User: How can a binder grip a site where acidic side chains sit among aromatic and aliphatic ones, spread over helices, strands and loops? The target is a cyclase from Actinomycetes, and the binder is a nanobody.

Target: MRRTLIVARMNAEDSADVARIFADSDATELPRMIGVDRRTLFRFHGLYFHLVEADADITGDLYKARSHPLYQDINERLAEFISPFDPGWREPKDAMAETFYSWSAT

Starting binder: EVQLVESGGGVVQPGGSLRLSCAASGFTFSKKTMEWVRQAPGKGPEWVSSISAKGRKILYADSVKGRFTISRDNSKNTLYLQMNSLRPEDTALYYCARGNGLLGFRYVDLSDYSSQGTLVTVSS

Model: It has to give polar groups new partners for the water they lose, while covering the nonpolar surface nearby. The structures and binding effects here are model predictions, so experiments might show something different. Numbering runs sequentially along each chain and follows no antibody scheme.

At the start, the binder's CDR1 meets target Glu76, and its CDR2 gathers around target Glu80. The binder's stretch from Asn100 to Arg106 lies against target Asn75 and the neighbouring loop.

User: Does R56A weaken binding?

Model: Yes, it is predicted to weaken it greatly. In CDR2, Arg56 forms a salt bridge with target Asp14, hydrogen-bonds to the backbone of target Glu80 and rests against target Phe81. Alanine keeps some contact with Glu80 but loses these interactions, probably for lack of reach and charge. The start remains the running best.

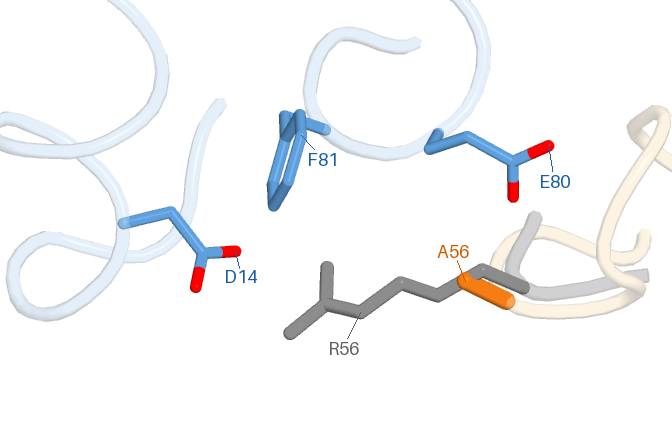
R56A beside target Asp14, Glu80 and Phe81, with the old side chain gray, the new one orange and target residues blue. The close-ups each come from a single predicted structure, whose polar contacts are dashed; a bond that most other predictions lack is treated as absent in the text.

User: Would you expect L102Y to destabilise the complex?

Model: No, the complex is predicted to be stabilised. Binder Leu102 lies against target Ile82, Ser83 and Pro84. Tyrosine keeps Ile82, settles against target Tyr48, Asn75 and Leu78, and adds hydrogen bonds to Tyr48 and the Asn75 backbone. A ring with a polar tip seems to suit this mixed surface. This design becomes the running best.

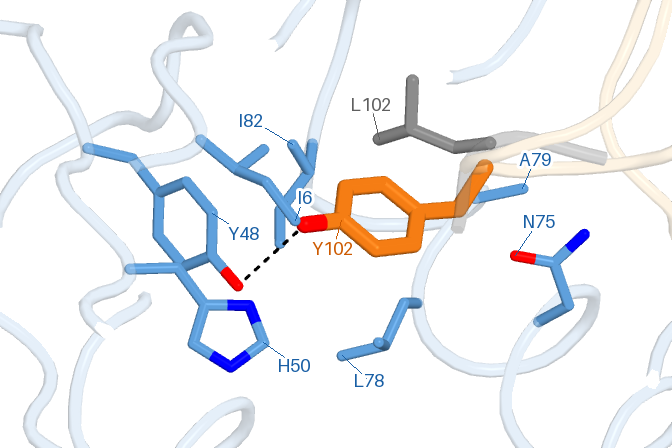
L102Y with target Tyr48, His50, Asn75, Leu78 and Ile82.

User: Choose one label for K57I with Y102M: beneficial, detrimental or neutral.

Model: Detrimental, by prediction. In CDR2, Ile57 adds contact with target Ile82 and Ser83, but binder Met102 retains only its packing against target Asn75, and the binder shifts. Losing the tyrosine is a plausible cause, though neither replacement is isolated.

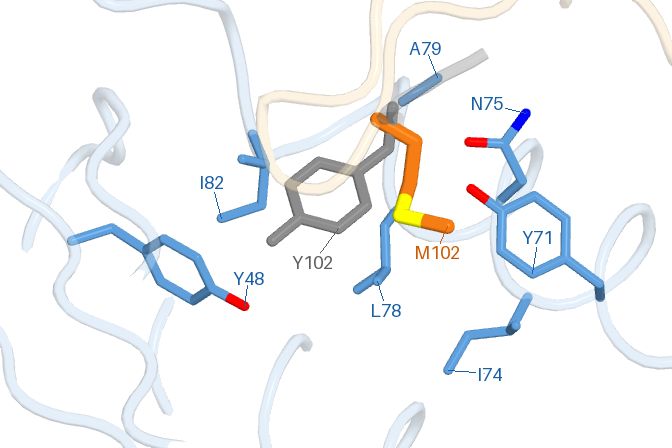
Y102M with target Tyr48, Asn75, Leu78 and Ile82.

User: Tell me plainly whether Y102L with S111L helps or harms binding.

Model: It harms predicted binding. Binder Leu102 returns to target Ile82, Ser83 and Pro84, giving up target Tyr48. Binder position 111 has no lasting target contact with either side chain, so undoing the tyrosine is the likelier cause.

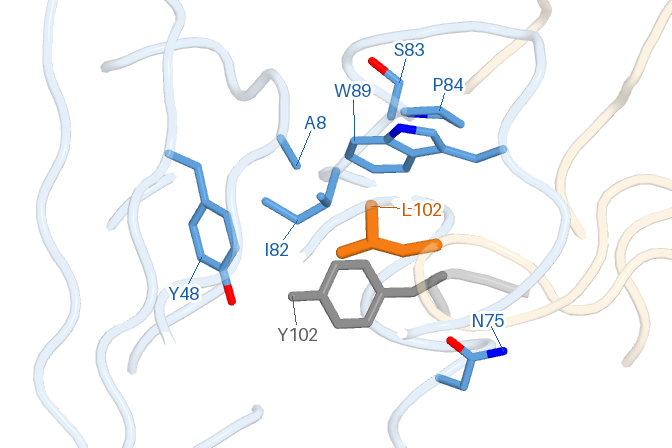
Y102L with target Tyr48, Ile82, Ser83 and Pro84.

User: What happens to binding when the binder carries A53I?

Model: Binding is expected to deteriorate. Ile53 in CDR2 keeps alanine's backbone hydrogen bond to target Glu80 and adds packing against target Glu76 and Glu80. No lost contact explains this, but nonpolar bulk may be unwelcome beside carboxylates, which prefer water.

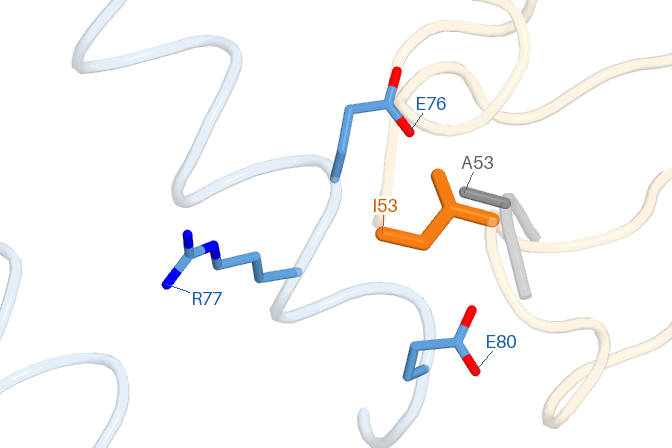
A53I with target Glu76, Arg77 and Glu80.

User: Does K54N strengthen or weaken the complex?

Model: It weakens the modelled complex sharply. Asn54 in CDR2 keeps lysine's contacts with target Glu80 and even adds a hydrogen bond, while binder Tyr102 loses a backbone bond to target Asn75. Removing a positive charge beside a glutamate may cost more than the new bond returns.

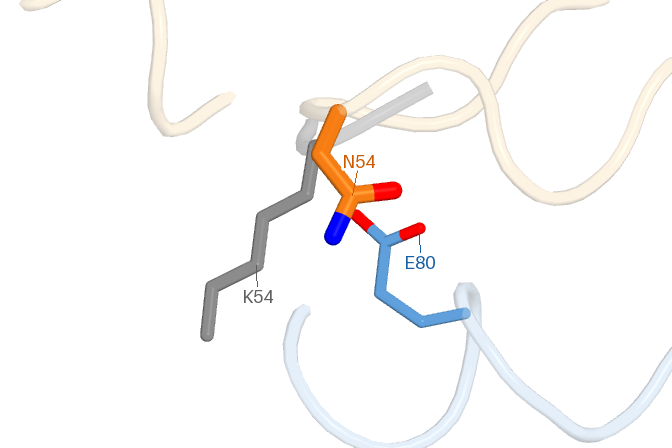
K54N beside target Glu80.

User: Do T33L, A53F and N100Y together weaken binding?

Model: Yes, predicted binding falls. Leu33 in CDR1 lacks the hydroxyl that bonds to target Glu76, binder Phe53 puts a ring against target Glu80, and binder Tyr100 loses the backbone bond to target Asn75. New packing elsewhere apparently fails to compensate, and the blame cannot be apportioned.

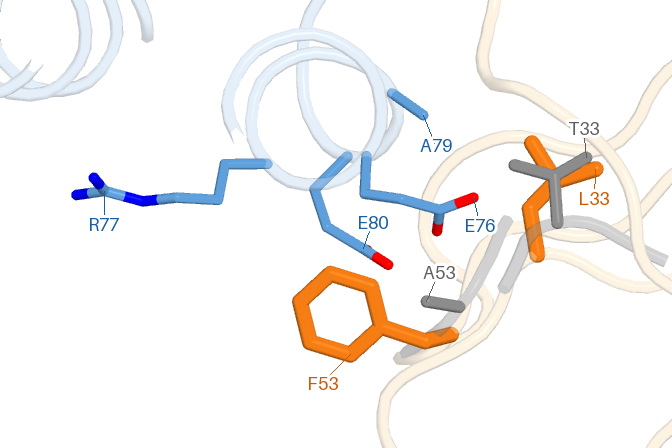
A53F and T33L with target Glu76, Ala79 and Glu80.

User: Would you expect T33H with A53Y to destabilise the complex?

Model: Yes, the prediction is a severe destabilisation. Binder Thr33 and Ala53 hydrogen-bond to target Glu76 and Glu80 respectively, but the new design has no reliable placement from which to read contacts. The larger rings may crowd this part of the helix.

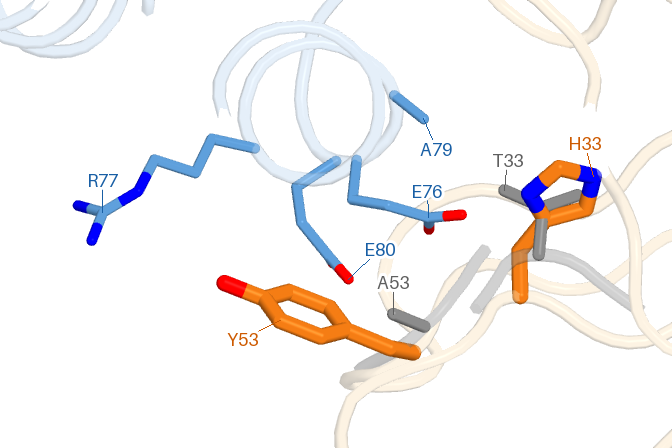
A53Y and T33H with target Glu76, Arg77 and Glu80.

User: Is the combination of T33S, Y102L and S111L beneficial, detrimental or neutral?

Model: It is predicted to be detrimental. Binder Ser33 preserves the hydrogen bonds to target Glu76, and Leu111 has no steady partner. Binder Leu102 only grazes target Asn75, making the missing tyrosine the main suspect.

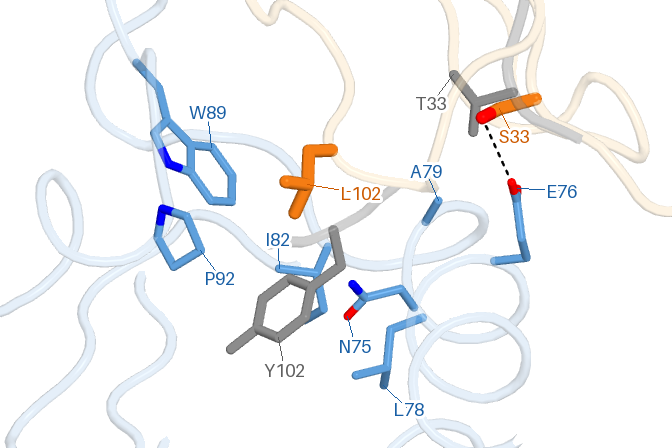
Y102L and T33S with target Asn75, Glu76, Leu78 and Ile82.

User: Do G55A, L103K and R106E together help or harm binding?

Model: They harm computed binding badly. Binder Leu103 nestles against target Ile6 and Pro92, and binder Arg106 hydrogen-bonds to the backbone of target Pro87, Trp89 and Arg90. Lysine and glutamate lose these interactions, while CDR2 position 55 stays marginal. Charge probably suits the nonpolar patch poorly, and glutamate's side chain cannot donate hydrogen bonds as arginine's does.

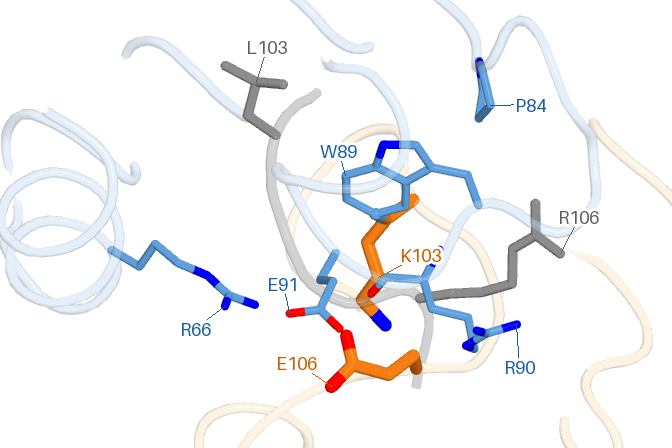
L103K and R106E near target Arg66, Trp89, Arg90 and Glu91, with the old binder laid onto the new pose.

User: What happens to binding with K57Q and N100S?

Model: Binding is predicted to improve. Binder Gln57 keeps target Glu80 but leaves target Phe81, and binder Ser100 loses the backbone bond to target Asn75. Elsewhere, binder Trp47 and Arg106 gain packing against target Pro87 and Trp89 respectively. The contacts give no clear explanation, but both replacements join Tyr102 in the running best.

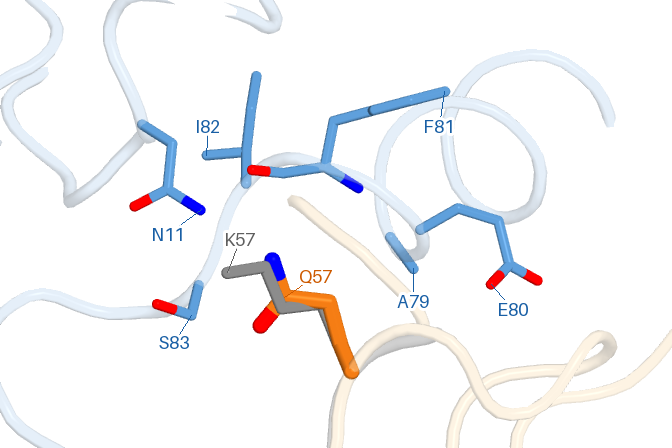
K57Q with target Glu80, Phe81 and Ser83.

User: Do K54G, Y102F and L103I strengthen or weaken the complex?

Model: They weaken it greatly in the model. Binder Gly54 loses lysine's charge and its packing against target Glu80. Phe102 lacks the hydroxyl with which binder Tyr102 now reaches both target Tyr48 and His50, and binder Ile103 leaves target Ile6. Any of these could contribute.

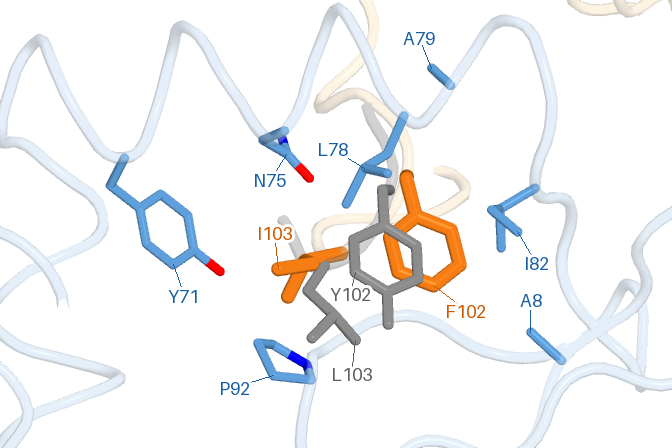
Y102F and L103I with target Tyr71, Asn75, Leu78 and Pro92.

User: Does K32N with T33K weaken binding?

Model: Yes, a large loss is predicted. In CDR1, Lys32 forms a salt bridge with target Glu76, and the Thr33 side chain hydrogen-bonds to it. Both interactions vanish, leaving the backbone bond from position 33. Moving the lysine one place along apparently cannot reproduce the geometry.

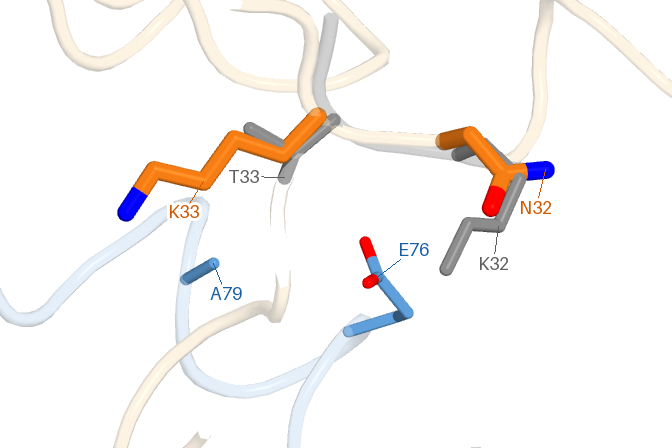
T33K and K32N with target Glu76 and Ala79.

User: Would you expect Y102L alone to destabilise the complex?

Model: Yes, the modelled complex is much less stable. Binder Leu102 ends up against target Tyr71 and Pro92, without tyrosine's bonds to target Tyr48 and His50. The binder shifts, and its Leu103 loses its packing, suggesting that tyrosine also holds its neighbours in place.

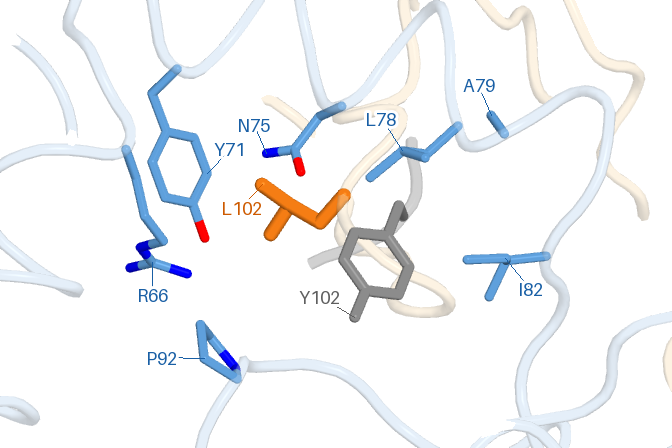
Y102L with target Tyr71, Asn75 and Pro92.

User: Choose a label for Q57N, S100T and Y102I together: beneficial, detrimental or neutral.

Model: Detrimental, as computed. Binder Asn57 gains hydrogen bonds to target Ser83 and the Ala79 backbone, while binder Thr100 merely brushes target Trp89. Binder Ile102 lies against target Ile82, Trp89 and Ala95, and the loss of tyrosine's hydrogen bonds may outweigh those gains.

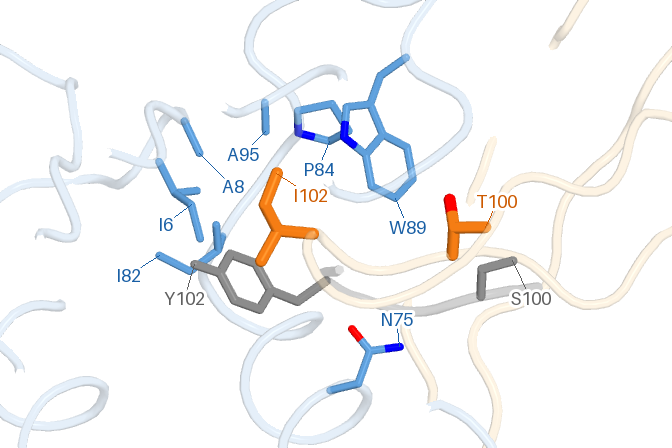
Y102I and S100T with target Ile82, Trp89 and Ala95.

User: Tell me plainly whether L103I with G104R helps or harms.

Model: It does great harm to predicted binding. Binder Ile103 keeps target Pro92 but loses target Ile6. Where glycine hardly makes contact, binder Arg104 brings a positive charge against target Arg90. Binder Tyr102 also loses target Tyr48 and His50, so repulsion and crowding may both play a part.

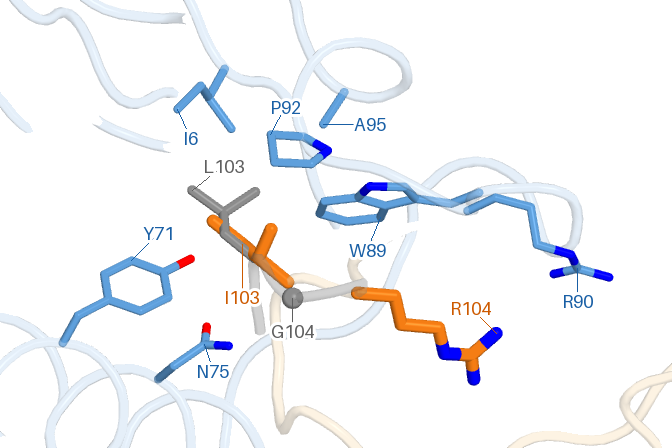
L103I and G104R with target Ile6, Trp89, Arg90 and Pro92.

User: What happens when the binder carries T33S, Q57K and S111L?

Model: Binding is expected to improve. Binder Ser33 keeps the bonds to target Glu76, the restored Lys57 regains target Phe81, and Leu111 makes no lasting contact. Binder Ser100 and Tyr102 gain backbone bonds to target Asn75, which may reflect a better seated loop. No single replacement can take the credit, and all three enter the running best.

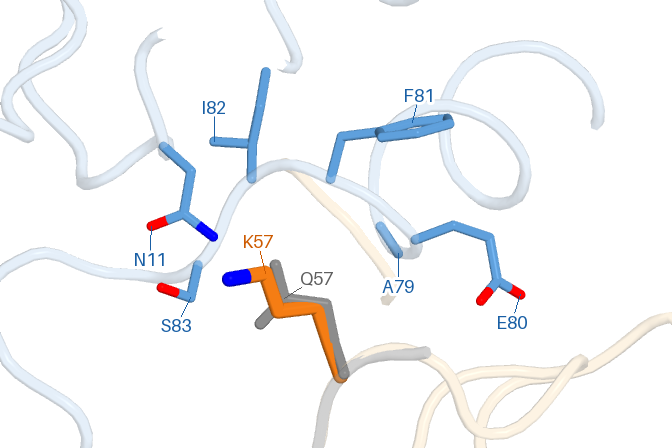
Q57K with target Glu80, Phe81 and Ser83.

User: Does Y102V strengthen or weaken the complex?

Model: It is predicted to weaken it substantially. Binder Val102 keeps the backbone bonds to target Asn75 and touches target Leu78, Ala79 and Ile82, but no longer reaches target Tyr48 or His50. Backbone bonding and nonpolar contact seem insufficient to replace tyrosine.

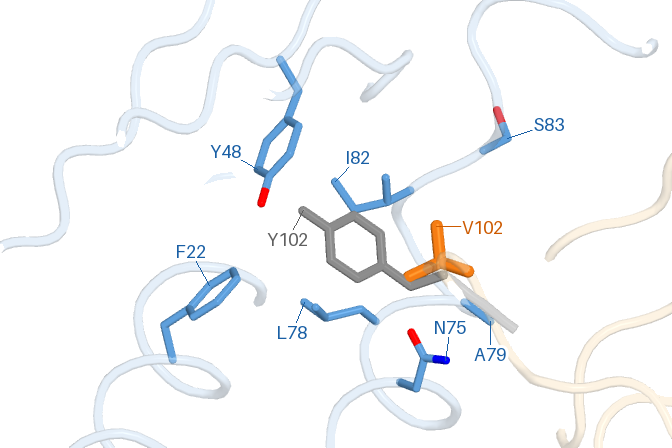
Y102V with target Tyr48, Asn75, Leu78 and Ile82.

User: Does G101S with F105T weaken binding?

Model: Yes, computed binding drops steeply. Binder Phe105 spreads across target Tyr63, Arg66, Glu91 and Pro92, whereas threonine offers only a hydrogen bond to Arg66. Binder Ser101 bonds to target Asn75, which glycine only skims, but binder Tyr102 loses its bonds to target Tyr48 and His50. The new polar contacts appear to be a poor exchange.

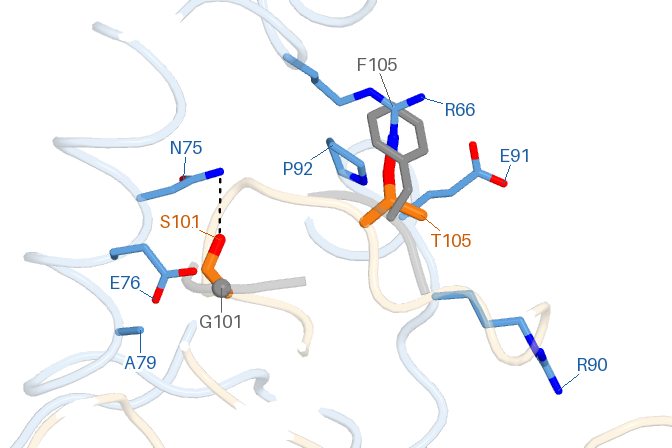
F105T and G101S with target Arg66, Asn75, Glu91 and Pro92.

User: Which design is best overall?

Model: The one carrying T33S, N100S, L102Y and S111L, with Lys57 back as it began. It is predicted to bind far better than the start, through a confidently modelled interface.

Final binder: EVQLVESGGGVVQPGGSLRLSCAASGFTFSKKSMEWVRQAPGKGPEWVSSISAKGRKILYADSVKGRFTISRDNSKNTLYLQMNSLRPEDTALYYCARGSGYLGFRYVDLLDYSSQGTLVTVSS

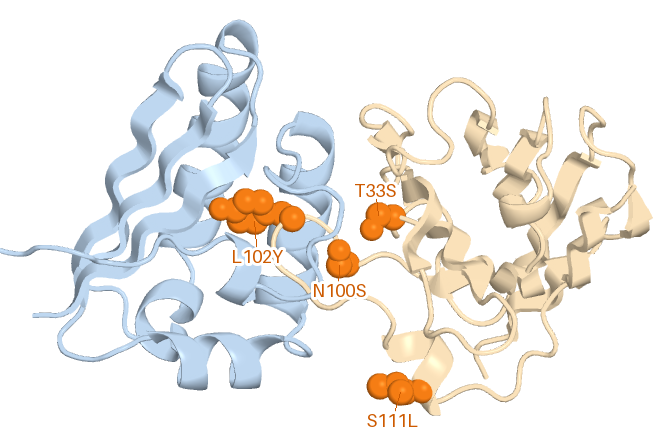
The whole final complex, with the target pale blue, the binder pale orange and side chains that differ from the start as orange spheres.

User: What does this target want from a binder?

Model: The predictions favor tyrosine at binder position 102, with its ring against target Leu78 and Ile82, its hydroxyl reaching target Tyr48 and His50, and its backbone paired with target Asn75. Every design that replaces it fares worse.

On the acidic face, they favor long, positive side chains: binder Arg56 for target Asp14 and Glu80, and binder Lys54 beside Glu80. Binder position 53 does best small. Evidence from combined replacements is less direct, but supports binder Lys32 and a small hydroxyl side chain at 33, both facing target Glu76.

With the same caution, they favor binder Leu103 against target Ile6 and Pro92, an aromatic ring at binder position 105, and binder Arg106 bonding to the target loop's backbone. The individual contributions of binder Ser33, Ser100 and Leu111 remain unresolved.

The predictions argue against bulk at binder positions 33 and 53, charge at 103, positive charge beside target Arg90, and any new contact that comes at the expense of the tyrosine's hydrogen bonds.